# Side-chain replacements in a nanobody against an NTF2 family protein

The starting design was a nanobody (VHH) modelled against a nuclear transport factor 2 (NTF2) family protein from Sphingobacteriaceae, which it met through CDR2, CDR3 and neighbouring framework residues. All structures and outcomes here were computed, and no affinity was measured.

Target sequence: MDAAVTTYIDALNYGKIKGLSAVLDQDLKFTVSQGQTILNYNKTQMIESLKAQENIVQNCKTDYTMIESNPGQAIAKVTMKYDGFSKVNFVTLSNTSKGWKITNISSSYN

Starting nanobody: EVQLVESGGGLVQAGGSLRLSCVASGITDDSNRLAWYRQPPGNERDWVATIFRTYIRYADSVKGRFTVSRDNAKNTLYLQMNSLEPEDTATYYCWDDFRLIWGQGTLVTVSS

Numbering is sequential along each chain and follows no antibody scheme. In CDR2, binder F52, R53 and Y55 gathered around target F85, with F52 also reaching target Y109. In CDR3, binder F98 lay across target V32, S33, Q34, T37 and L39, while binder L100 rested on target Y41, Q45 and S49. Binder Y37, W95 and W102 surrounded A52 on a target helix.

## N32->T + R99->I

Predicted affinity fell sharply with N32->T + R99->I. In the starting design, binder N32 in CDR1 only grazed target Q34, and binder R99 in CDR3 only grazed target L39 and Y41. The mutant could not be placed reliably on the target, a result those marginal contacts did not explain.

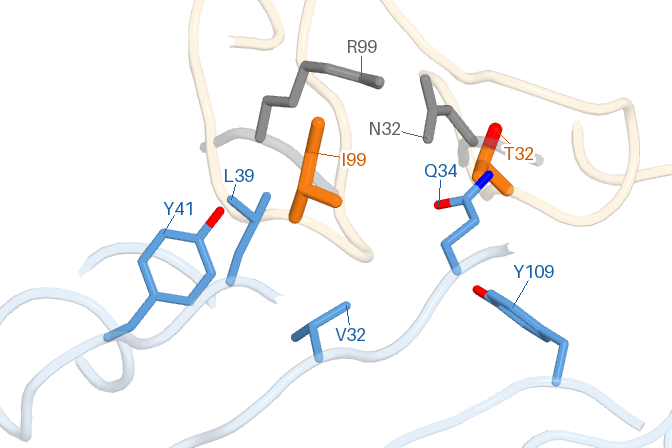
R99->I and N32->T near target V32, Q34, L39, Y41 and Y109, with old side chains gray, new ones orange and target residues blue. Only one of the repeated predictions is pictured each time, with dashes for its possible hydrogen bonds; only those that persist from model to model count as bonds in the text.

## F98->G + L100->M

The F98->G + L100->M mutant underperformed the starting design in silico. Glycine removed the CDR3 ring that had covered the target patch around V32 and L39, and methionine replaced the leucine beside target Y41. No dependable pose emerged, possibly because nothing made up for the lost aromatic packing.

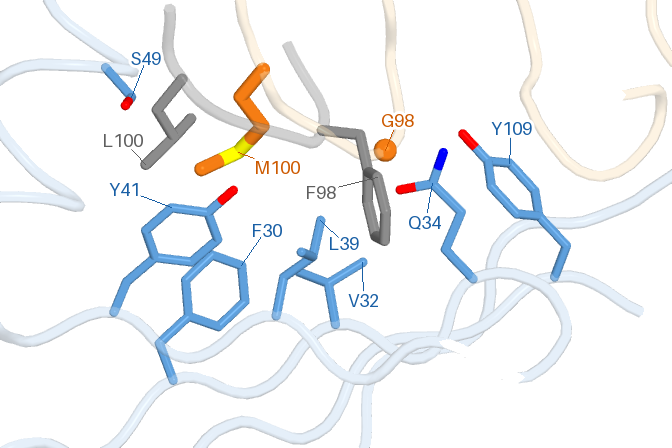
F98->G and L100->M with target F30, V32, L39, Y41 and S49.

## R33->F + Y55->H + F98->G

Together, R33->F + Y55->H + F98->G were predicted to boost binding, and this mutant became the running best. Binder R33 in CDR1 had made only glancing contacts, whereas F33 settled against target Y82, F85 and Y109, an aromatic patch well suited to a nonpolar ring. Binder Y55 had hydrogen-bonded to the backbone of target N59, and H55 bonded to that of target G84 instead. Binder G98 gave up side-chain packing but formed backbone hydrogen bonds to both target Y41 and Y109.

The nanobody also shifted, bringing its R45, W47 and T50 onto target I56, N59 and F85, respectively, and taking its Y37 off target A52. The gain could not be assigned to any one replacement.

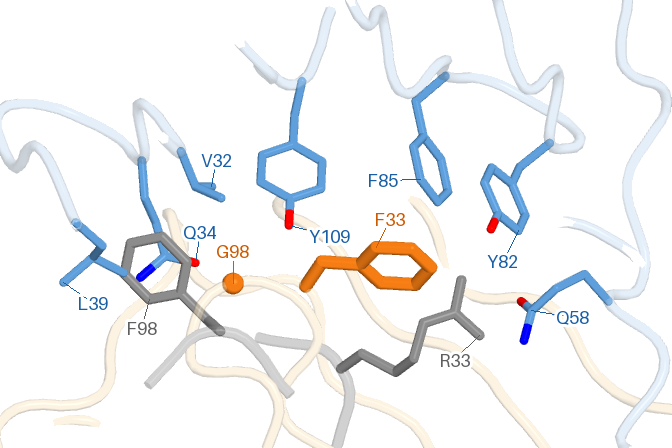
F98->G and R33->F with target V32, Q34, L39, Y82, F85 and Y109.

## D96->N + G98->T + L100->A

By the model, the D96->N + G98->T + L100->A mutant was less likely to bind than the running best. Binder position 96 had little contact in either form. Binder T98 touched target Q34 and bonded to target Y109, but the backbone bonds from binder positions 98 and 99 to target Y41 disappeared. Binder A100 reached only target S49, where leucine had also met F30 and Y41. A looser hold around target Y41 was a plausible cause.

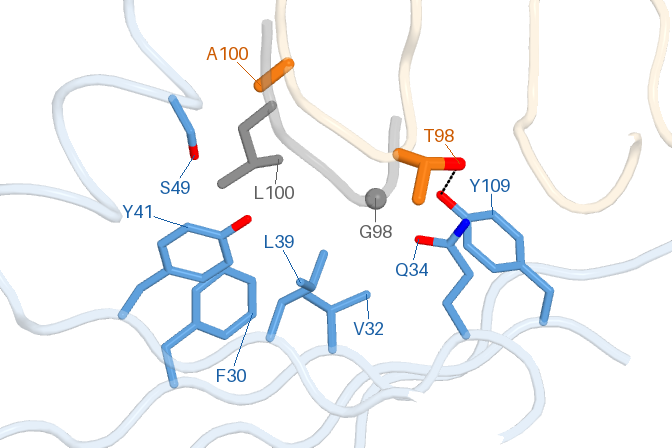
G98->T and L100->A with target F30, Q34, Y41, S49 and Y109.

## R57->D + L100->D

The pair R57->D + L100->D was predicted to diminish binding greatly. Binder R57 had rested on target D83, and binder L100 on target F30, Y41 and S49. The mutant had no reliable pose. An aspartate may have been repelled by target D83, and a charge may have been costly to bury beside aromatic rings, but these effects were not separated.

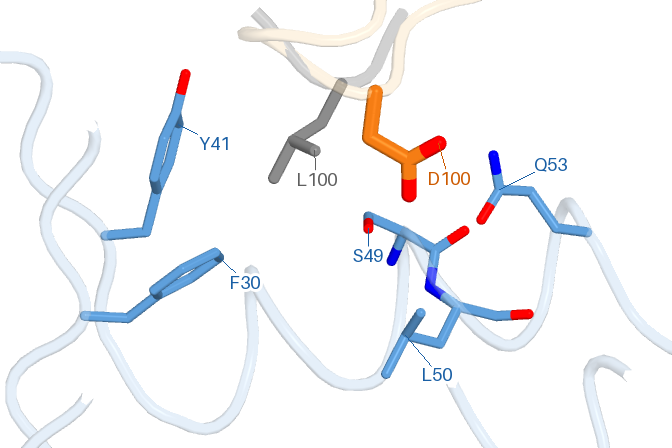
L100->D, with the mutant laid onto the earlier design's pose, near target F30, Y41, S49, L50 and Q53.

## S31->D

Predicted affinity rose with S31->D, which was carried forward. This CDR1 position moved its contact from target Q34 to the adjacent loop residue G35, and binder R57 gained a hydrogen bond to the backbone of target D83. The aspartate formed no salt bridge, so the benefit may have come from a small adjustment in fit.

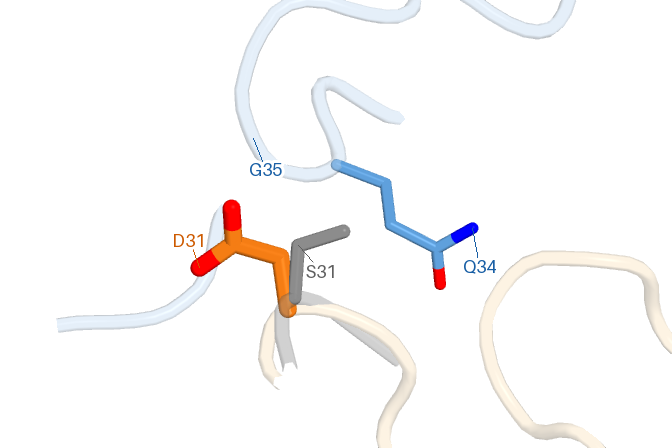
S31->D beside target Q34 and G35.

## L100->M

The L100->M mutant outperformed the running best in silico and took its place. Methionine met the same target residues as leucine (F30, Y41 and S49), while binder R99 lost its backbone bond to target Y41. The flexible, unbranched side chain may have fitted this site more comfortably. Binder G98 and M100, unfavorable as a pair in the starting design, were now both present, suggesting that their value depended on the surrounding residues and pose.

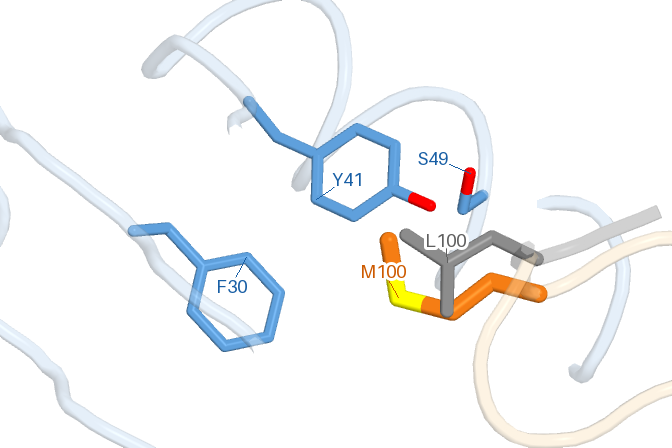
L100->M beside target F30, Y41 and S49.

## D31->Y + F52->I + M100->F

With D31->Y + F52->I + M100->F, predicted affinity fell steeply. Binder Y31 added contact with target Q34, binder I52 still met target F85 and Y109, and binder F100 extended to target V32. However, binder G98 lost its backbone bond to target Y109. The rigid ring at position 100 may have displaced CDR3, or isoleucine may have matched the aromatic patch less well. Touching more of the target did not ensure a better prediction.

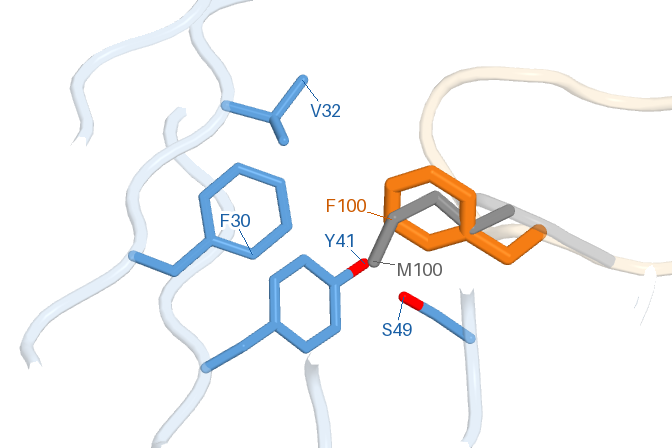
M100->F with target F30, V32, Y41 and S49.

## W95->Y

The single replacement W95->Y was predicted to diminish binding. In CDR3, tyrosine kept the tryptophan's contact with target Q53 and added a hydrogen bond to it. Elsewhere, binder R57 and W102 lost their bonds to the backbones of target D83 and A52, respectively. The larger tryptophan ring may have helped seat the rest of the interface.

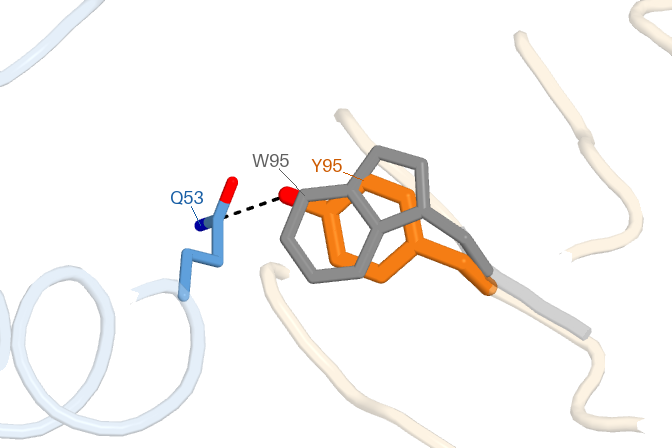
W95->Y beside target Q53.

## G98->V + M100->S

The G98->V + M100->S mutant underperformed in silico. Binder V98 pressed against target Q34 and Y109 but lacked glycine's backbone bond to target Y41. Binder S100 hydrogen-bonded to target S49 but fell short of F30 and Y41, and binder Y37 left target I56. As with threonine and alanine at these positions, CDR3 lost its hold on target Y41, which may have outweighed the new contacts.

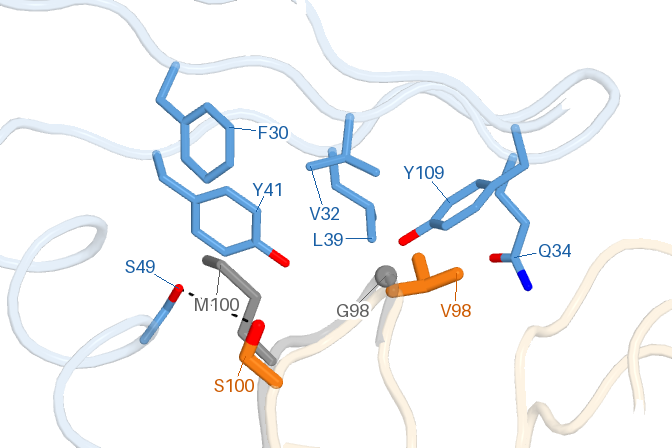
G98->V and M100->S with target F30, Q34, Y41, S49 and Y109.

## N32->L + F33->G + F52->P

The model made the N32->L + F33->G + F52->P mutant far less likely to bind. Binder position 32 stayed peripheral. Binder G33 traded packing against target Y82, F85 and Y109 for a backbone bond to target Q34, and binder P52 kept target Y109 but lost F85. The pose shifted, bringing framework E44 onto target V57 and N59. Removing both rings from the aromatic patch was the likeliest cause, although glycine and proline could also have reshaped the loops.

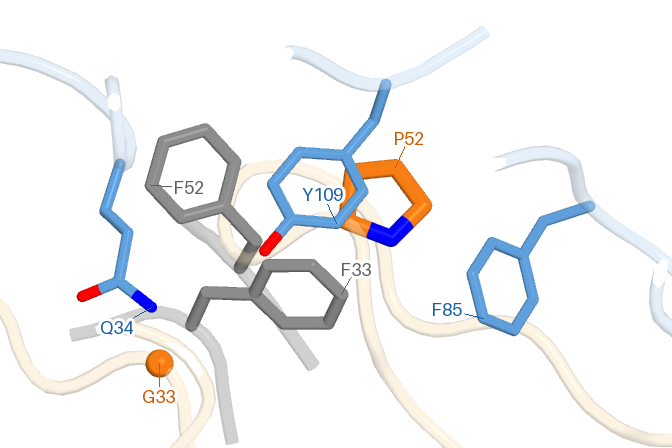
F33->G and F52->P, with the old binder laid onto the new pose, near target Q34, F85 and Y109.

## H55->Y + G98->F + M100->L

Restoring starting residues through H55->Y + G98->F + M100->L caused a large fall in predicted affinity. Binder Y55 lay against target Y82 and F85 without histidine's bond to target G84. Binder F98 regained target V32, Q34 and L39 but lost the backbone bond to target Y109, and binder L100 did not reach target F30. Since binder F33 was still present, it was evidently not enough to sustain the running best's advantage without these partners.

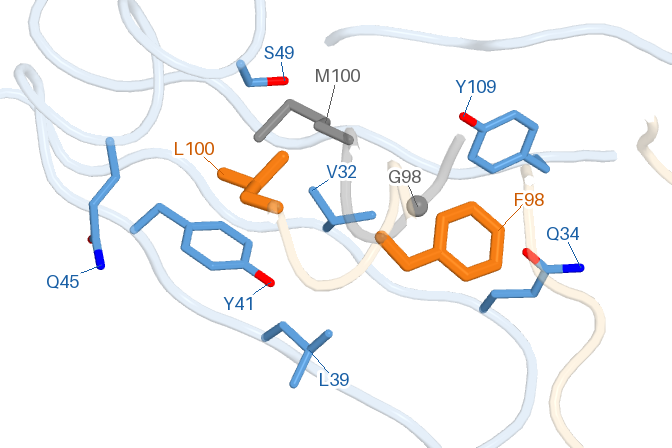
G98->F and M100->L with target V32, Q34, L39, Y41, S49 and Y109.

## M100->Q

Predicted affinity was essentially unchanged by M100->Q, and the running best kept methionine. Glutamine stayed on target S49 and exchanged contact with target F30 and Y41 for a hydrogen bond to target Q53. That bond may have offset the lost packing, allowing a neutral polar side chain of similar length to serve about as well.

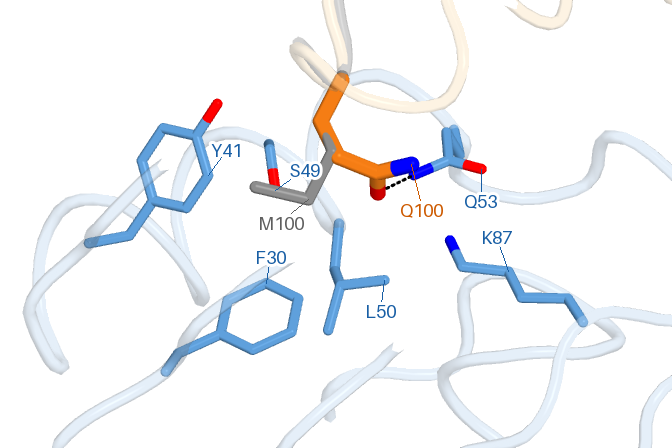
M100->Q with target F30, Y41, S49 and Q53.

## D29->T + R57->S

The D29->T + R57->S mutant far outperformed the running best in silico, and both replacements were kept. Position 29 in CDR1 had no persistent target contact before or after. Binder S57 remained against target D83, though without arginine's salt bridge and backbone hydrogen bond. The contacts did not explain the gain or show which replacement produced it, but the salt bridge was dispensable in this combination.

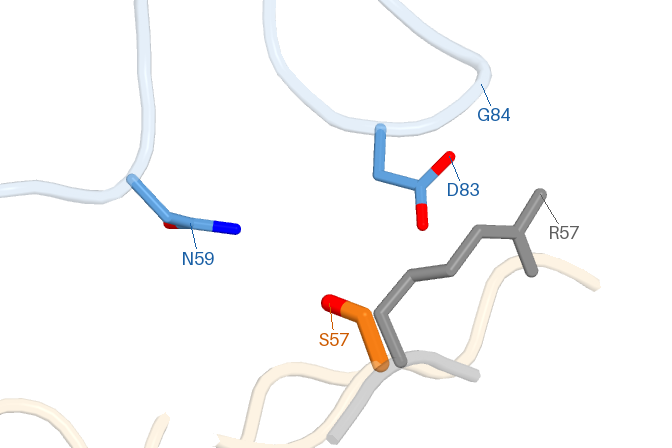
R57->S near target N59, D83 and G84.

## G98->K

G98->K left the nanobody less likely to bind, by the model. Lysine preserved both backbone bonds, to target Y41 and Y109, and added packing against target Q34 and Y109. Meanwhile, binder D31 exchanged its packing on target Q34 and G35 for a backbone bond to Q34. A side chain at binder position 98 may therefore have crowded this region even with the backbone bonds intact.

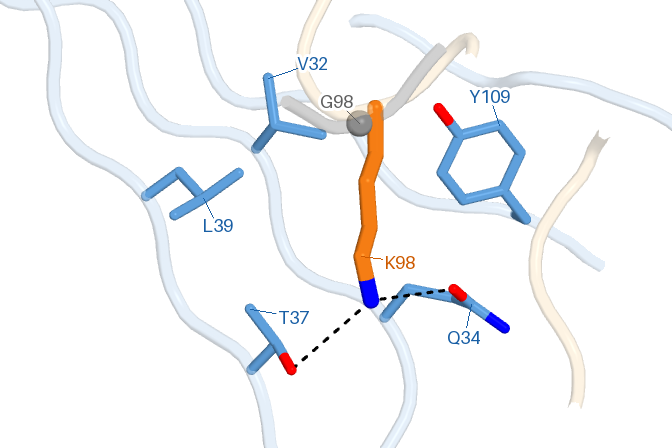
G98->K with target V32, Q34, T37, L39 and Y109.

## R99->P

Predicted affinity fell with R99->P. Arginine had only brushed target L39 and Y41, whereas proline sat against L39. Next to it, binder G98 lost its backbone bond to target Y41, suggesting that proline's restricted backbone disturbed the CDR3 shape behind that bond.

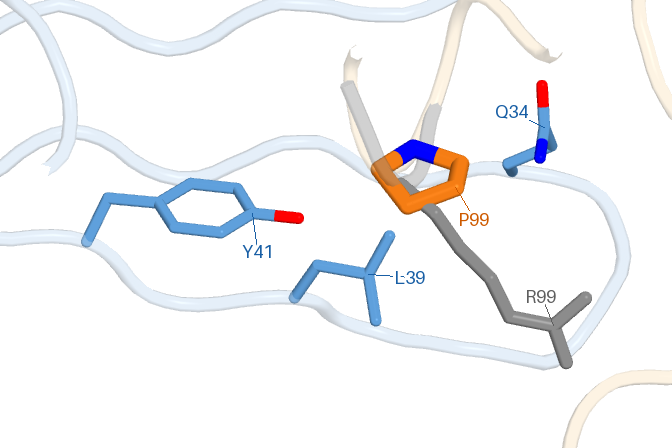
R99->P near target Q34, L39 and Y41.

## S57->N + D97->E + R99->K

The combination S57->N + D97->E + R99->K was predicted to diminish binding severely. Binder N57 stayed on target D83, binder E97 kept aspartate's salt bridge to target K87 and hydrogen bond to target Y109, and binder K99 gained a bond to target Q34. However, binder G98 and W102 lost their bonds to target Y109 and A52, respectively. The longer glutamate may have pushed CDR3 out of position, although it was not tested alone.

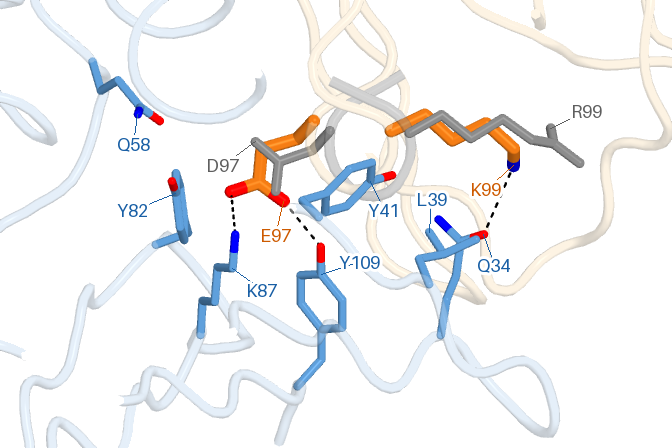
D97->E and R99->K with target Q34, L39, Y41, K87 and Y109.

## D29->T + S31->D + R33->F + Y55->H + R57->S + F98->G + L100->M

The best design overall carried these replacements and far outperformed the starting design in silico, with a confidently predicted interface.

Final nanobody: EVQLVESGGGLVQAGGSLRLSCVASGITTDDNFLAWYRQPPGNERDWVATIFRTHISYADSVKGRFTVSRDNAKNTLYLQMNSLEPEDTATYYCWDDGRMIWGQGTLVTVSS

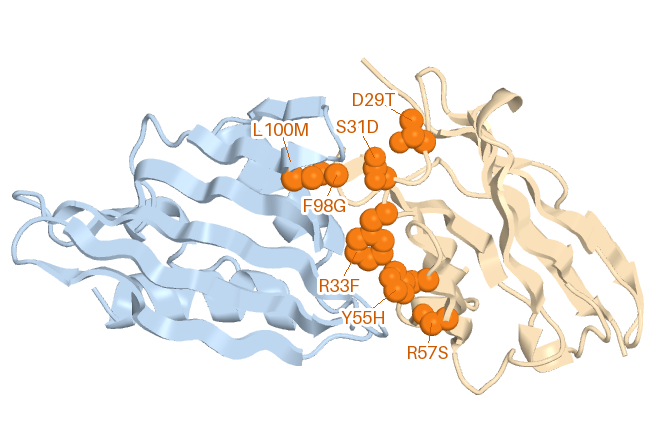
The final complex, with the target pale blue, the binder pale orange and side chains that differ from the start as orange spheres.

The predictions favored aromatic rings at binder positions 33 and 52 against target Y82, F85 and Y109, flanked by binder H55 bonding to the backbone of target G84. In CDR3, they favored tryptophan at 95 against target Q53, aspartate at 97 paired with target K87, and glycine at 98 with its backbone bonded to target Y41 and Y109. Binder position 100 did best with a long, flexible, uncharged side chain, either methionine or glutamine. At the edges, the model preferred binder D31 near target Q34 and G35, and binder T29 together with S57. Framework Y37, R45 and W102 completed the modelled interface around target I56.

In this pose, the predictions argued against adding a side chain at binder position 98, proline at 99 or tyrosine at 95. Combinations that removed the ring at 33 or 52, lengthened the acid at 97, or placed a small, acidic or aromatic residue at 100 were also disfavored. New contacts rarely paid off in the model when they came at the cost of the aromatic packing or the backbone bonds of binder G98.